Designing a minibinder for an ArsR family regulator

The target is an ArsR family transcriptional regulator from Anaerofustis, possibly just one domain of it.

Target sequence: MKITEETRLESYRKLNSQYIRTLIIEVLKTGNYTAREIASILYTKHQILSPERQAVQPRLTELCDKGKIKEIGKRYDTLTHRNVTIYELKEEEEK

Starting binder: HIFKLIDELMELFSEVKAVITGKQPDPREVKRRIKDYIEEAKAELEEAEHHHHDEEDEEILKELLVMARFFLAAIERELN

Nothing here was made or tested in a lab, so every structure and every effect on binding is a prediction.

Mutant 1. Val66 to Leu, in the binder's third helix, improves the modelled interface. Valine packs against Gln47 and Leu49 in a target loop, and leucine keeps both while adding Ile48, so its longer reach probably suits this greasy patch. The binder's Phe3 also picks up target Leu9, and its Lys62 picks up target Leu49. This becomes the working design.

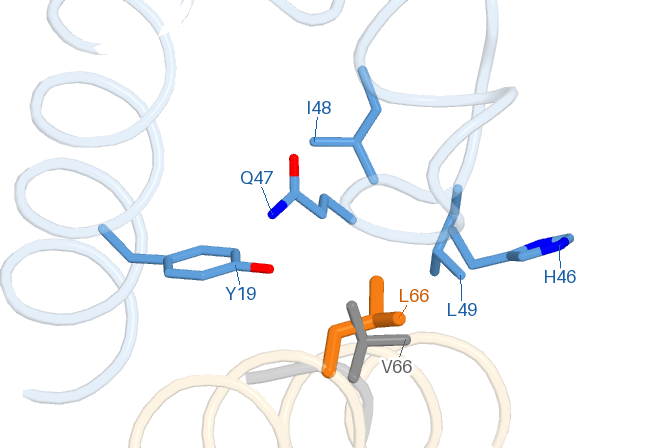
Val66 to Leu beside target Gln47, Ile48 and Leu49, with the old side chain in gray, the new one in orange and the target's residues in blue. These views use one predicted model apiece and draw its polar contacts as dashes; the discussion ignores those that don't recur across predictions.

Mutant 2. With Ile60 to Ser and Leu66 to Ile, predicted binding is sharply reduced. Ile60 normally rests on target Tyr12 and Leu66 on the target loop, but the mutant cannot be placed reliably. Serine offers an aromatic ring little nonpolar surface, and isoleucine branches closer to the backbone than leucine. Either could be costly, and both are discarded.

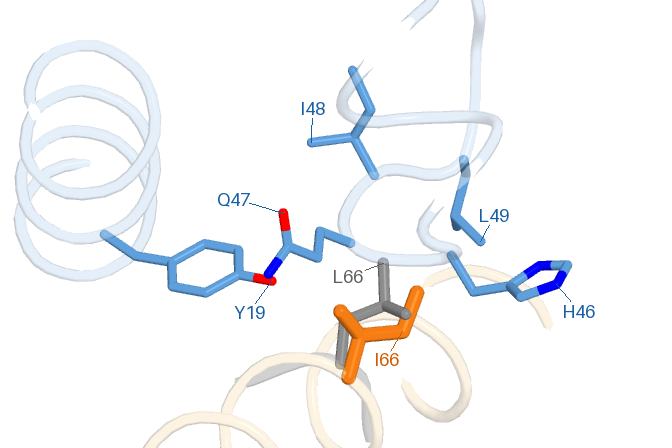
Leu66 to Ile, shown with target Gln47, Ile48 and Leu49.

Mutant 3. Phe3 to Leu, Asp7 to Glu and Leu66 to Ile together lower predicted affinity. The binder docks differently. Position 3 leaves target Glu5, Arg8 and Leu9 for Tyr19 and Leu23, position 7 trades a salt bridge with target Arg8 for a hydrogen bond to Tyr19, and Ile66 has no stable partner. Even conservative swaps can, in combination, rearrange a modelled complex. None is kept.

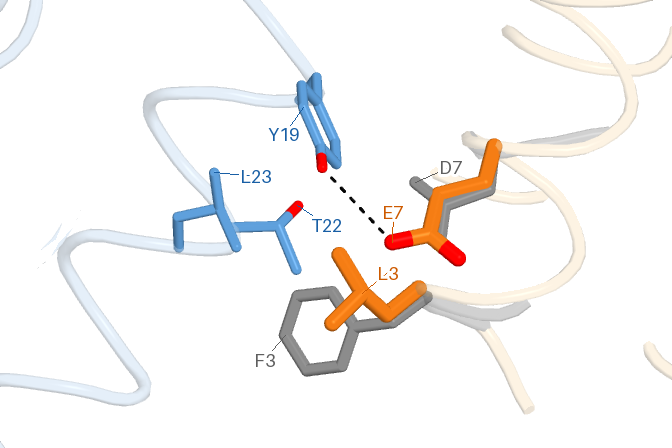
Phe3 to Leu and Asp7 to Glu near target Tyr19, Thr22 and Leu23, with the old binder laid onto the new pose.

Mutant 4. Pairing Phe3 to Tyr with Phe70 to Ser is predicted to be deleterious. No trustworthy docking arrangement emerges. Tyrosine preserves the ring at position 3, whereas serine removes the one that covers target Tyr19, Thr22 and Leu23. That loss is the likelier cause, though the two are not tested apart. The working design stays as it is.

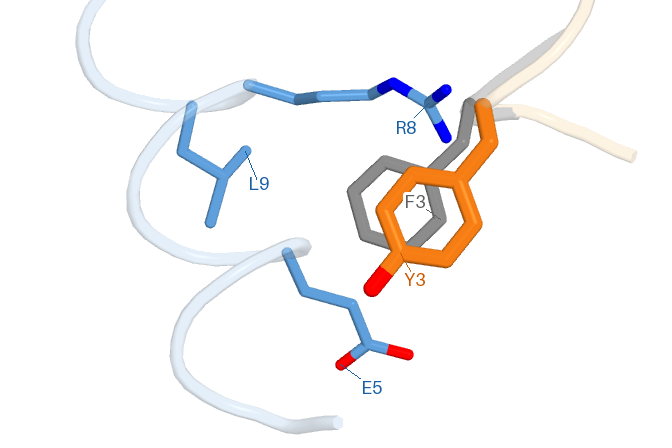
Phe3 to Tyr near target Glu5, Arg8 and Leu9, with the mutant laid onto the earlier design's pose.

Mutant 5. Lys62 to Asp, on its own, is predicted to be damaging and is dropped. Lysine lies against target Leu49, presumably using the hydrocarbon part of its long side chain, while the aspartate version has no convincing position on the target. Aspartate is short, oppositely charged and less comfortable in a helix, any of which might matter.

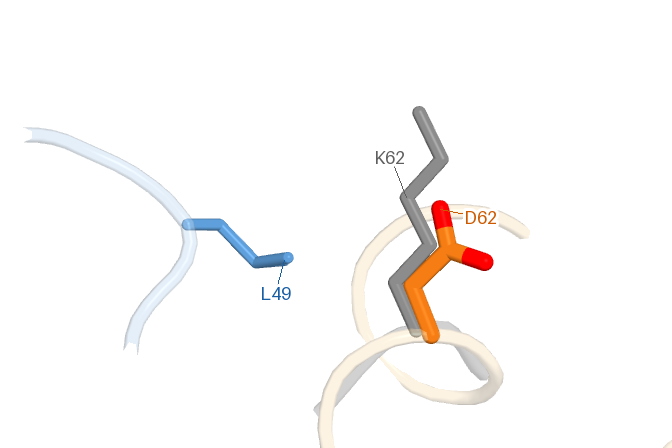
Lys62 to Asp next to target Leu49.

Mutant 6. After Leu64 to Met and Phe70 to Tyr, the modelled interface improves greatly. Methionine sits on target Tyr12 as leucine did. Tyrosine keeps target Tyr19 and Leu23 but loses Thr22, and the binder's Glu56 gains a salt bridge with target Arg13. A flexible methionine may fit more snugly, and a hydroxyl may suit the edge of a nonpolar patch, but neither mutation can be credited alone. Both enter the working design.

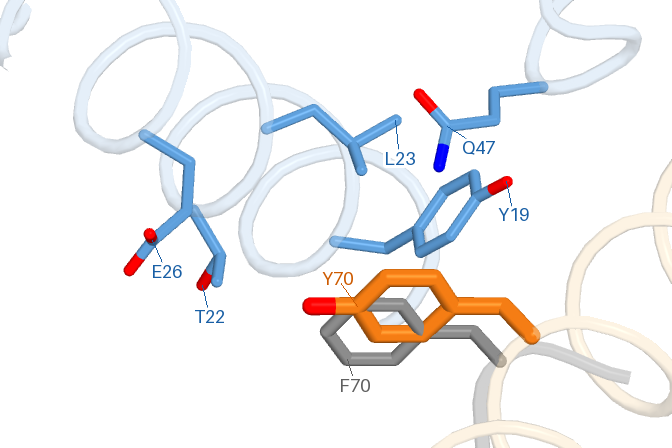
Phe70 to Tyr among target Tyr19, Thr22, Leu23, Glu26 and Gln47.

Mutant 7. His1 to Asn, Phe3 to Tyr and Met67 to Trp leave predicted affinity far lower. His1 has no steady hold on the target, but Met67 is central, touching target Tyr12, Leu15, Asn16 and Tyr19. A rigid, bulky tryptophan may not fit where methionine can bend, which would explain why no reliable complex is found. All three are set aside.

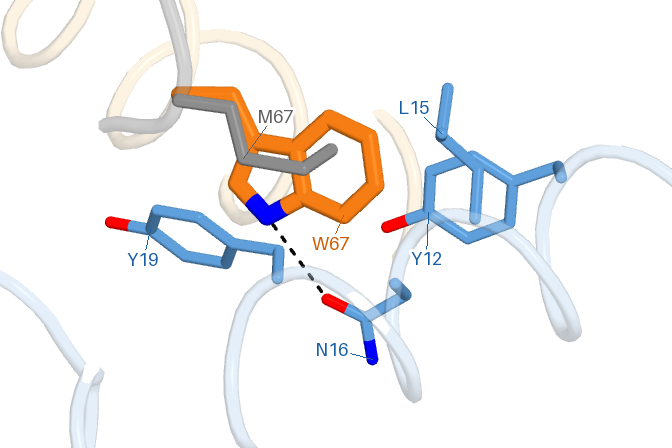
Met67 to Trp amid target Tyr12, Leu15, Asn16 and Tyr19.

Mutant 8. Phe13 to Leu, in the first helix, is predicted to be neutral. Both side chains lean on target Leu15, which suggests that this contact needs nonpolar surface but not an aromatic ring. With nothing gained, the working design keeps phenylalanine.

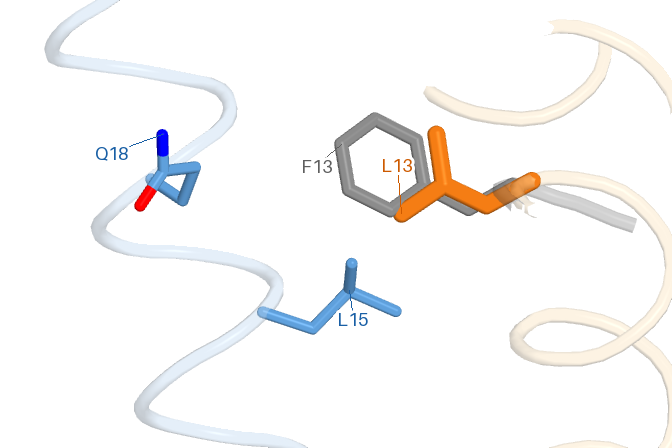
Phe13 to Leu near target Leu15 and Gln18.

Mutant 9. The combination of Glu15 to Leu, Lys35 to Leu and Phe71 to Trp is predicted to be beneficial. Binder positions 15 and 35 make no lasting target contact before or after. Tryptophan, however, reaches target Leu15, which the smaller phenylalanine did not, and the binder's Leu9 gains target Tyr12. The larger ring is a plausible cause, although the new leucines could help indirectly through the binder's fold. All three are carried forward.

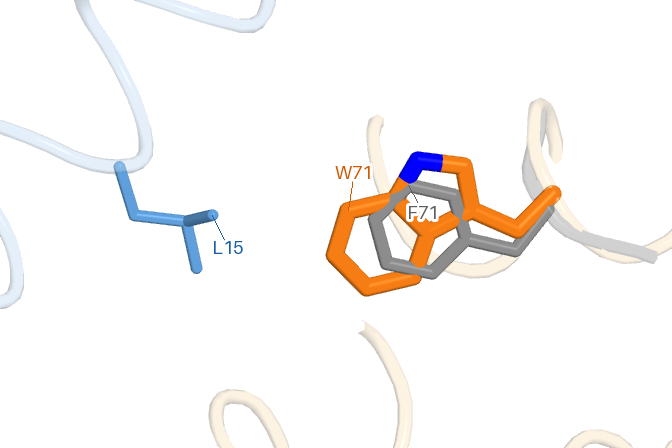
Phe71 to Trp beside target Leu15.

Mutant 10. The modelled interface deteriorates badly with Phe3 to Leu, Met64 to Gln and Leu66 to Ile. Leu3 holds target Glu5 and Arg8 but loses Leu9. Gln64 still meets target Tyr12, now with a polar amide, and Ile66 keeps target Leu49 while exchanging Ile48 for Tyr19 and Gln47. Plenty of contacts survive, so their fit and chemistry may be what suffers. The set is rejected.

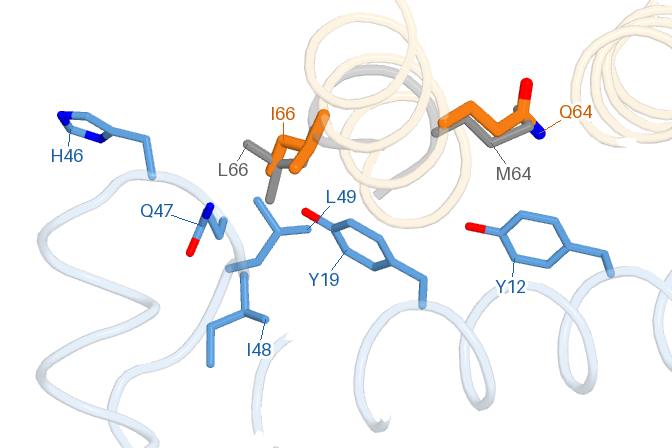
Leu66 to Ile and Met64 to Gln, with target Tyr12, Tyr19, Gln47, Ile48 and Leu49.

Mutant 11. Predicted binding is reduced by Phe3 to Tyr plus Phe13 to Glu. Tyr3 keeps the same three partners, while Glu13 puts a charge against target Leu15. The binder's Leu9 loses target Tyr12, though its Met67 gains target Leu15. Since leucine was tolerated at position 13, a carboxylate on this nonpolar spot is the natural suspect. Neither mutation is retained.

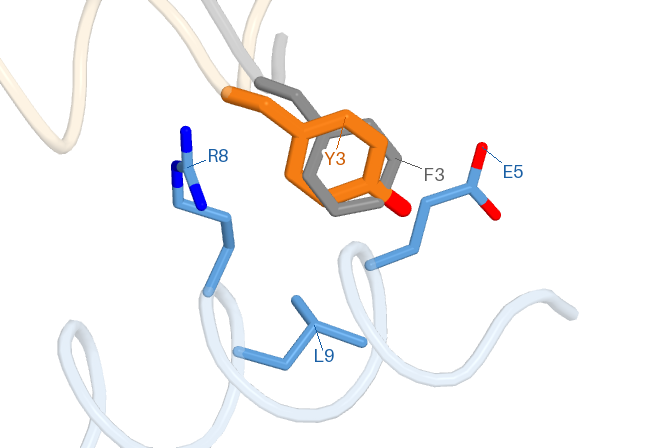
Phe3 to Tyr beside target Glu5, Arg8 and Leu9.

Mutant 12. Phe3 to Tyr, Pro25 to Val and Glu47 to Arg leave predicted binding essentially unchanged. Binder positions 25, in a loop, and 47, in the second helix, have no steady target partners in either form. Tyr3 packs on target Glu5, Arg8 and Leu9 just as phenylalanine does, which hints that its companions caused the earlier losses. The working design stands.

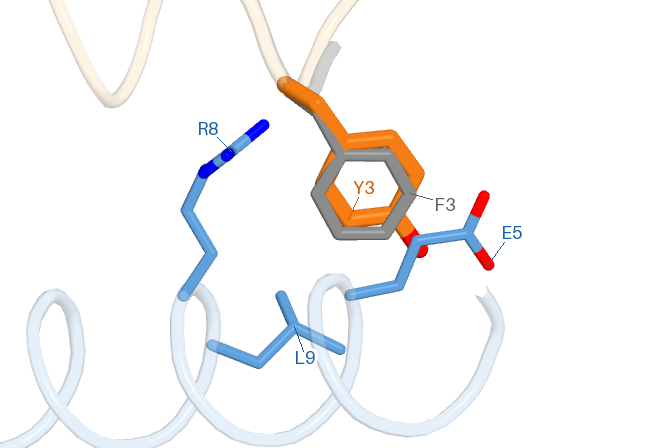
Phe3 to Tyr, shown with target Glu5, Arg8 and Leu9.

Mutant 13. Phe3 to Tyr with Leu9 to Val is predicted to be tolerated. The ring at position 3 again keeps its partners. The shorter valine only grazes target Tyr12 and Leu15, where leucine packed against both, so close contact from binder position 9 seems dispensable. The pair brings no advantage and is not adopted.

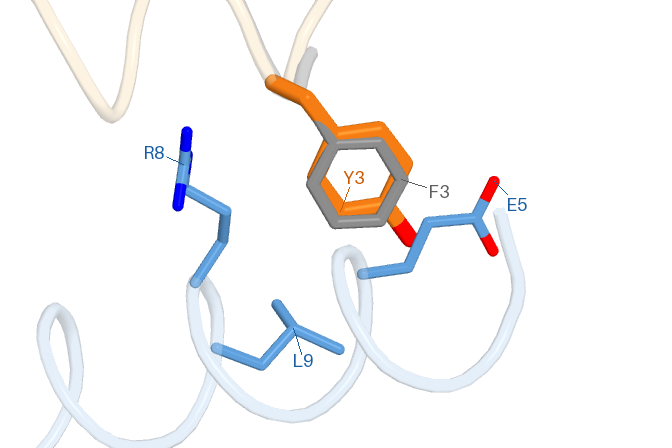
Phe3 to Tyr against target Glu5, Arg8 and Leu9.

Mutant 14. Predicted affinity is about the same after Met10 to Leu and Val16 to Thr. Leu10 retains target Ser11 and Leu15 but gives up Tyr12, and the binder's Met67 gains target Leu15. Position 16 has no regular target contact either way. One medium-sized nonpolar residue can apparently replace another at position 10, and the working design is left alone.

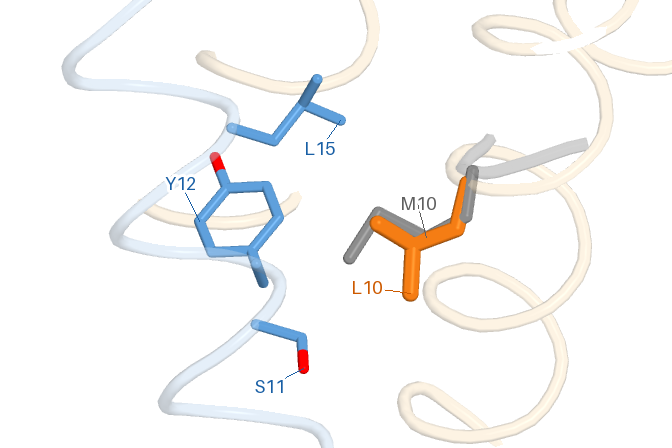
Met10 to Leu near target Ser11, Tyr12 and Leu15.

Mutant 15. Glu56 to Lys and Glu63 to Gly are, as a pair, predicted to be neutral. Both salt bridges to target Arg13 disappear, as does the hydrogen bond from Glu63 to target Tyr12, and glycine only brushes Tyr12 and Leu49. Elsewhere, binder Ile6 gains target Arg8 and binder Met67 gains target Leu15, while binder Leu9 loses target Tyr12. The contacts do not readily explain so little effect, though salt bridges exposed to water often contribute little. The glutamates stay.

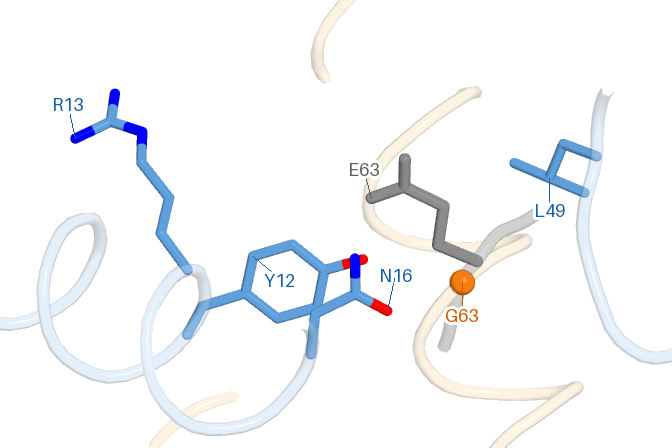
Glu63 to Gly, with target Tyr12, Arg13, Asn16 and Leu49.

Mutant 16. Phe3 to Tyr and Met10 to Phe make no real difference to predicted binding. Both positions keep their partners, with Phe10 covering target Ser11, Tyr12 and Leu15. The binder's Ile6 adds target Arg8, and its Met67 shifts from target Tyr12 to Leu15. Position 10 appears to have room for a ring without profiting from one, and neither change is taken up.

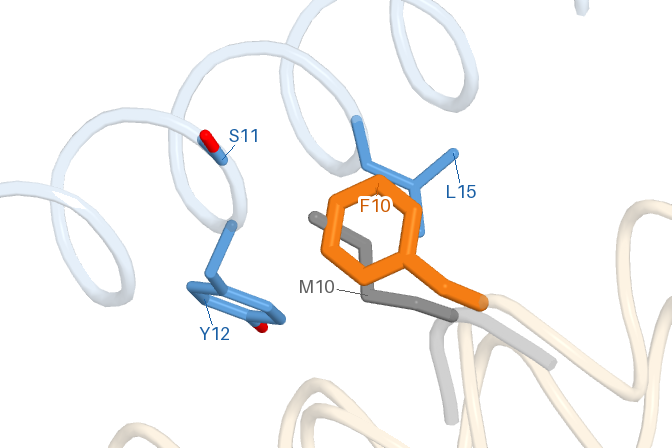
Met10 to Phe beside target Ser11, Tyr12 and Leu15.

Mutant 17. Phe3 to His, Ile6 to Tyr and Glu63 to Val are together predicted to be severely damaging. The binder no longer settles into a credible pose. Histidine is more polar than the ring it replaces, tyrosine may crowd target Tyr12 where Ile6 fitted, and valine cannot make the polar contacts of Glu63. Those contacts were expendable in mutant 15, which points tentatively to the first helix. All three are discarded.

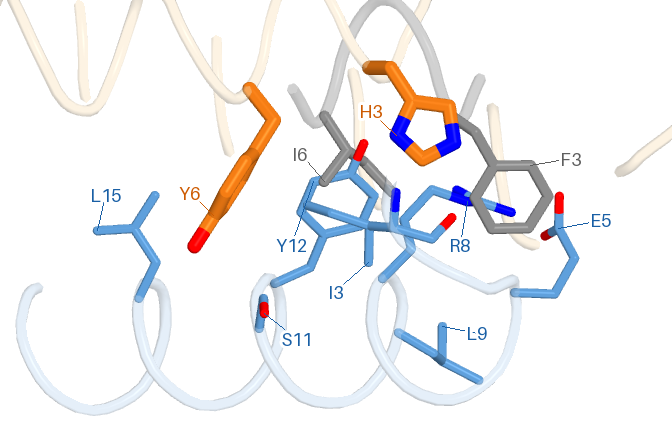
Ile6 to Tyr and Phe3 to His near target Glu5, Arg8, Leu9, Ser11 and Tyr12.

Mutant 18. With Leu9 to Phe and Glu56 to Lys, predicted affinity is lower. Phe9 still touches target Tyr12 and Leu15, but binder Ile6 loses Tyr12, while binder Met67 gains target Leu15. Lys56 forfeits the salt bridge to target Arg13. Because that mutation was tolerated in mutant 15, crowding by the new ring seems the likelier problem. The working design keeps leucine and glutamate.

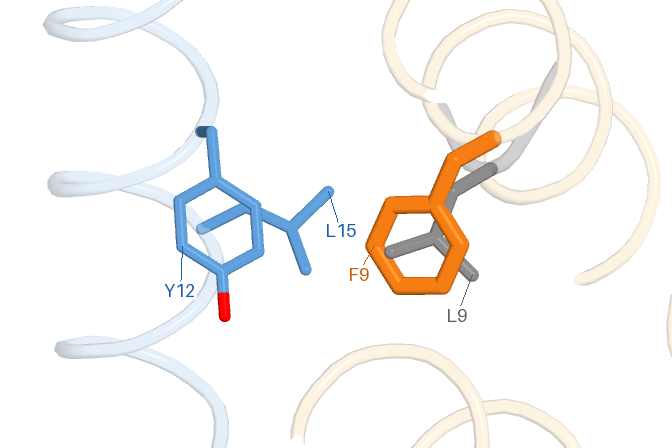
Leu9 to Phe next to target Tyr12 and Leu15.

Mutant 19. Ile6 to Gln and Met10 to Gln greatly reduce predicted binding. The original side chains together cover target Ser11, Tyr12 and Leu15, and with two amides in their place no dependable complex is modelled. Position 10 has accepted leucine and phenylalanine, so lost nonpolar character is a reasonable explanation, though position 6 may share or carry the blame. Neither is kept.

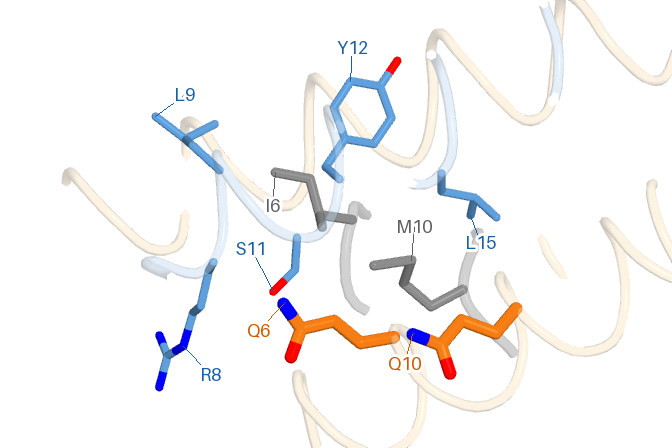
Met10 to Gln and Ile6 to Gln, with target Arg8, Leu9, Ser11, Tyr12 and Leu15.

The best design overall is mutant 9, which carries Glu15 to Leu, Lys35 to Leu, Leu64 to Met, Val66 to Leu, Phe70 to Tyr and Phe71 to Trp. Its predicted binding is much improved over the start, and its interface is modelled with confidence.

Final binder: HIFKLIDELMELFSLVKAVITGKQPDPREVKRRILDYIEEAKAELEEAEHHHHDEEDEEILKEMLLMARYWLAAIERELN

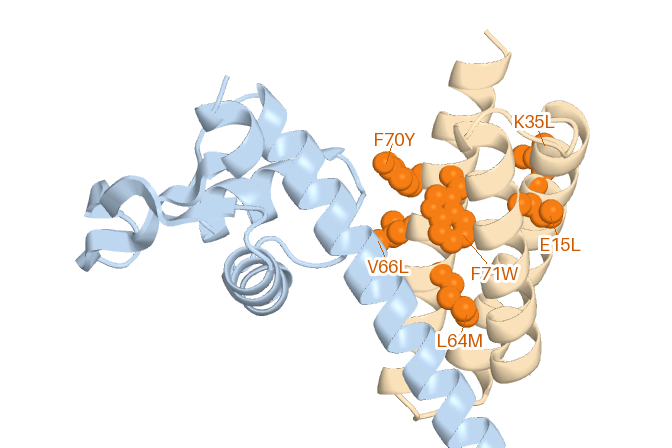
The final complex, with the target in pale blue, the binder in pale orange and the side chains that differ from the start as orange spheres.

For this target, the predictions favor a largely nonpolar face built from the binder's first and third helices and centred on target Tyr12, Leu15 and Tyr19. On the first helix, they favor phenylalanine or tyrosine at position 3, against target Glu5, Arg8 and Leu9, with Asp7 pairing with Arg8. Isoleucine suits position 6, and leucine or valine suits position 9. Positions 10 and 13 accept either aliphatic or aromatic nonpolar side chains.

On the third helix, the favored arrangement puts Ile60 and Met64 on target Tyr12, a flexible Met67 between target Tyr12 and Tyr19, and Lys62 and Leu66 against the target loop at Leu49. Trp71 reaches target Leu15. Tyr70 covers target Tyr19 and Leu23 and, in the final model, hydrogen bonds to Glu26. The salt bridges from Glu56 and Glu63 to target Arg13 appear optional.

The predictions argue against aspartate at binder position 62. Less firmly, because these mutations came with others, they disfavor polar residues at 6, 10, 13, 60 and 64, extra bulk at 6, 9 and 67, isoleucine at 66, leucine or histidine at 3, and losing the ring at 70.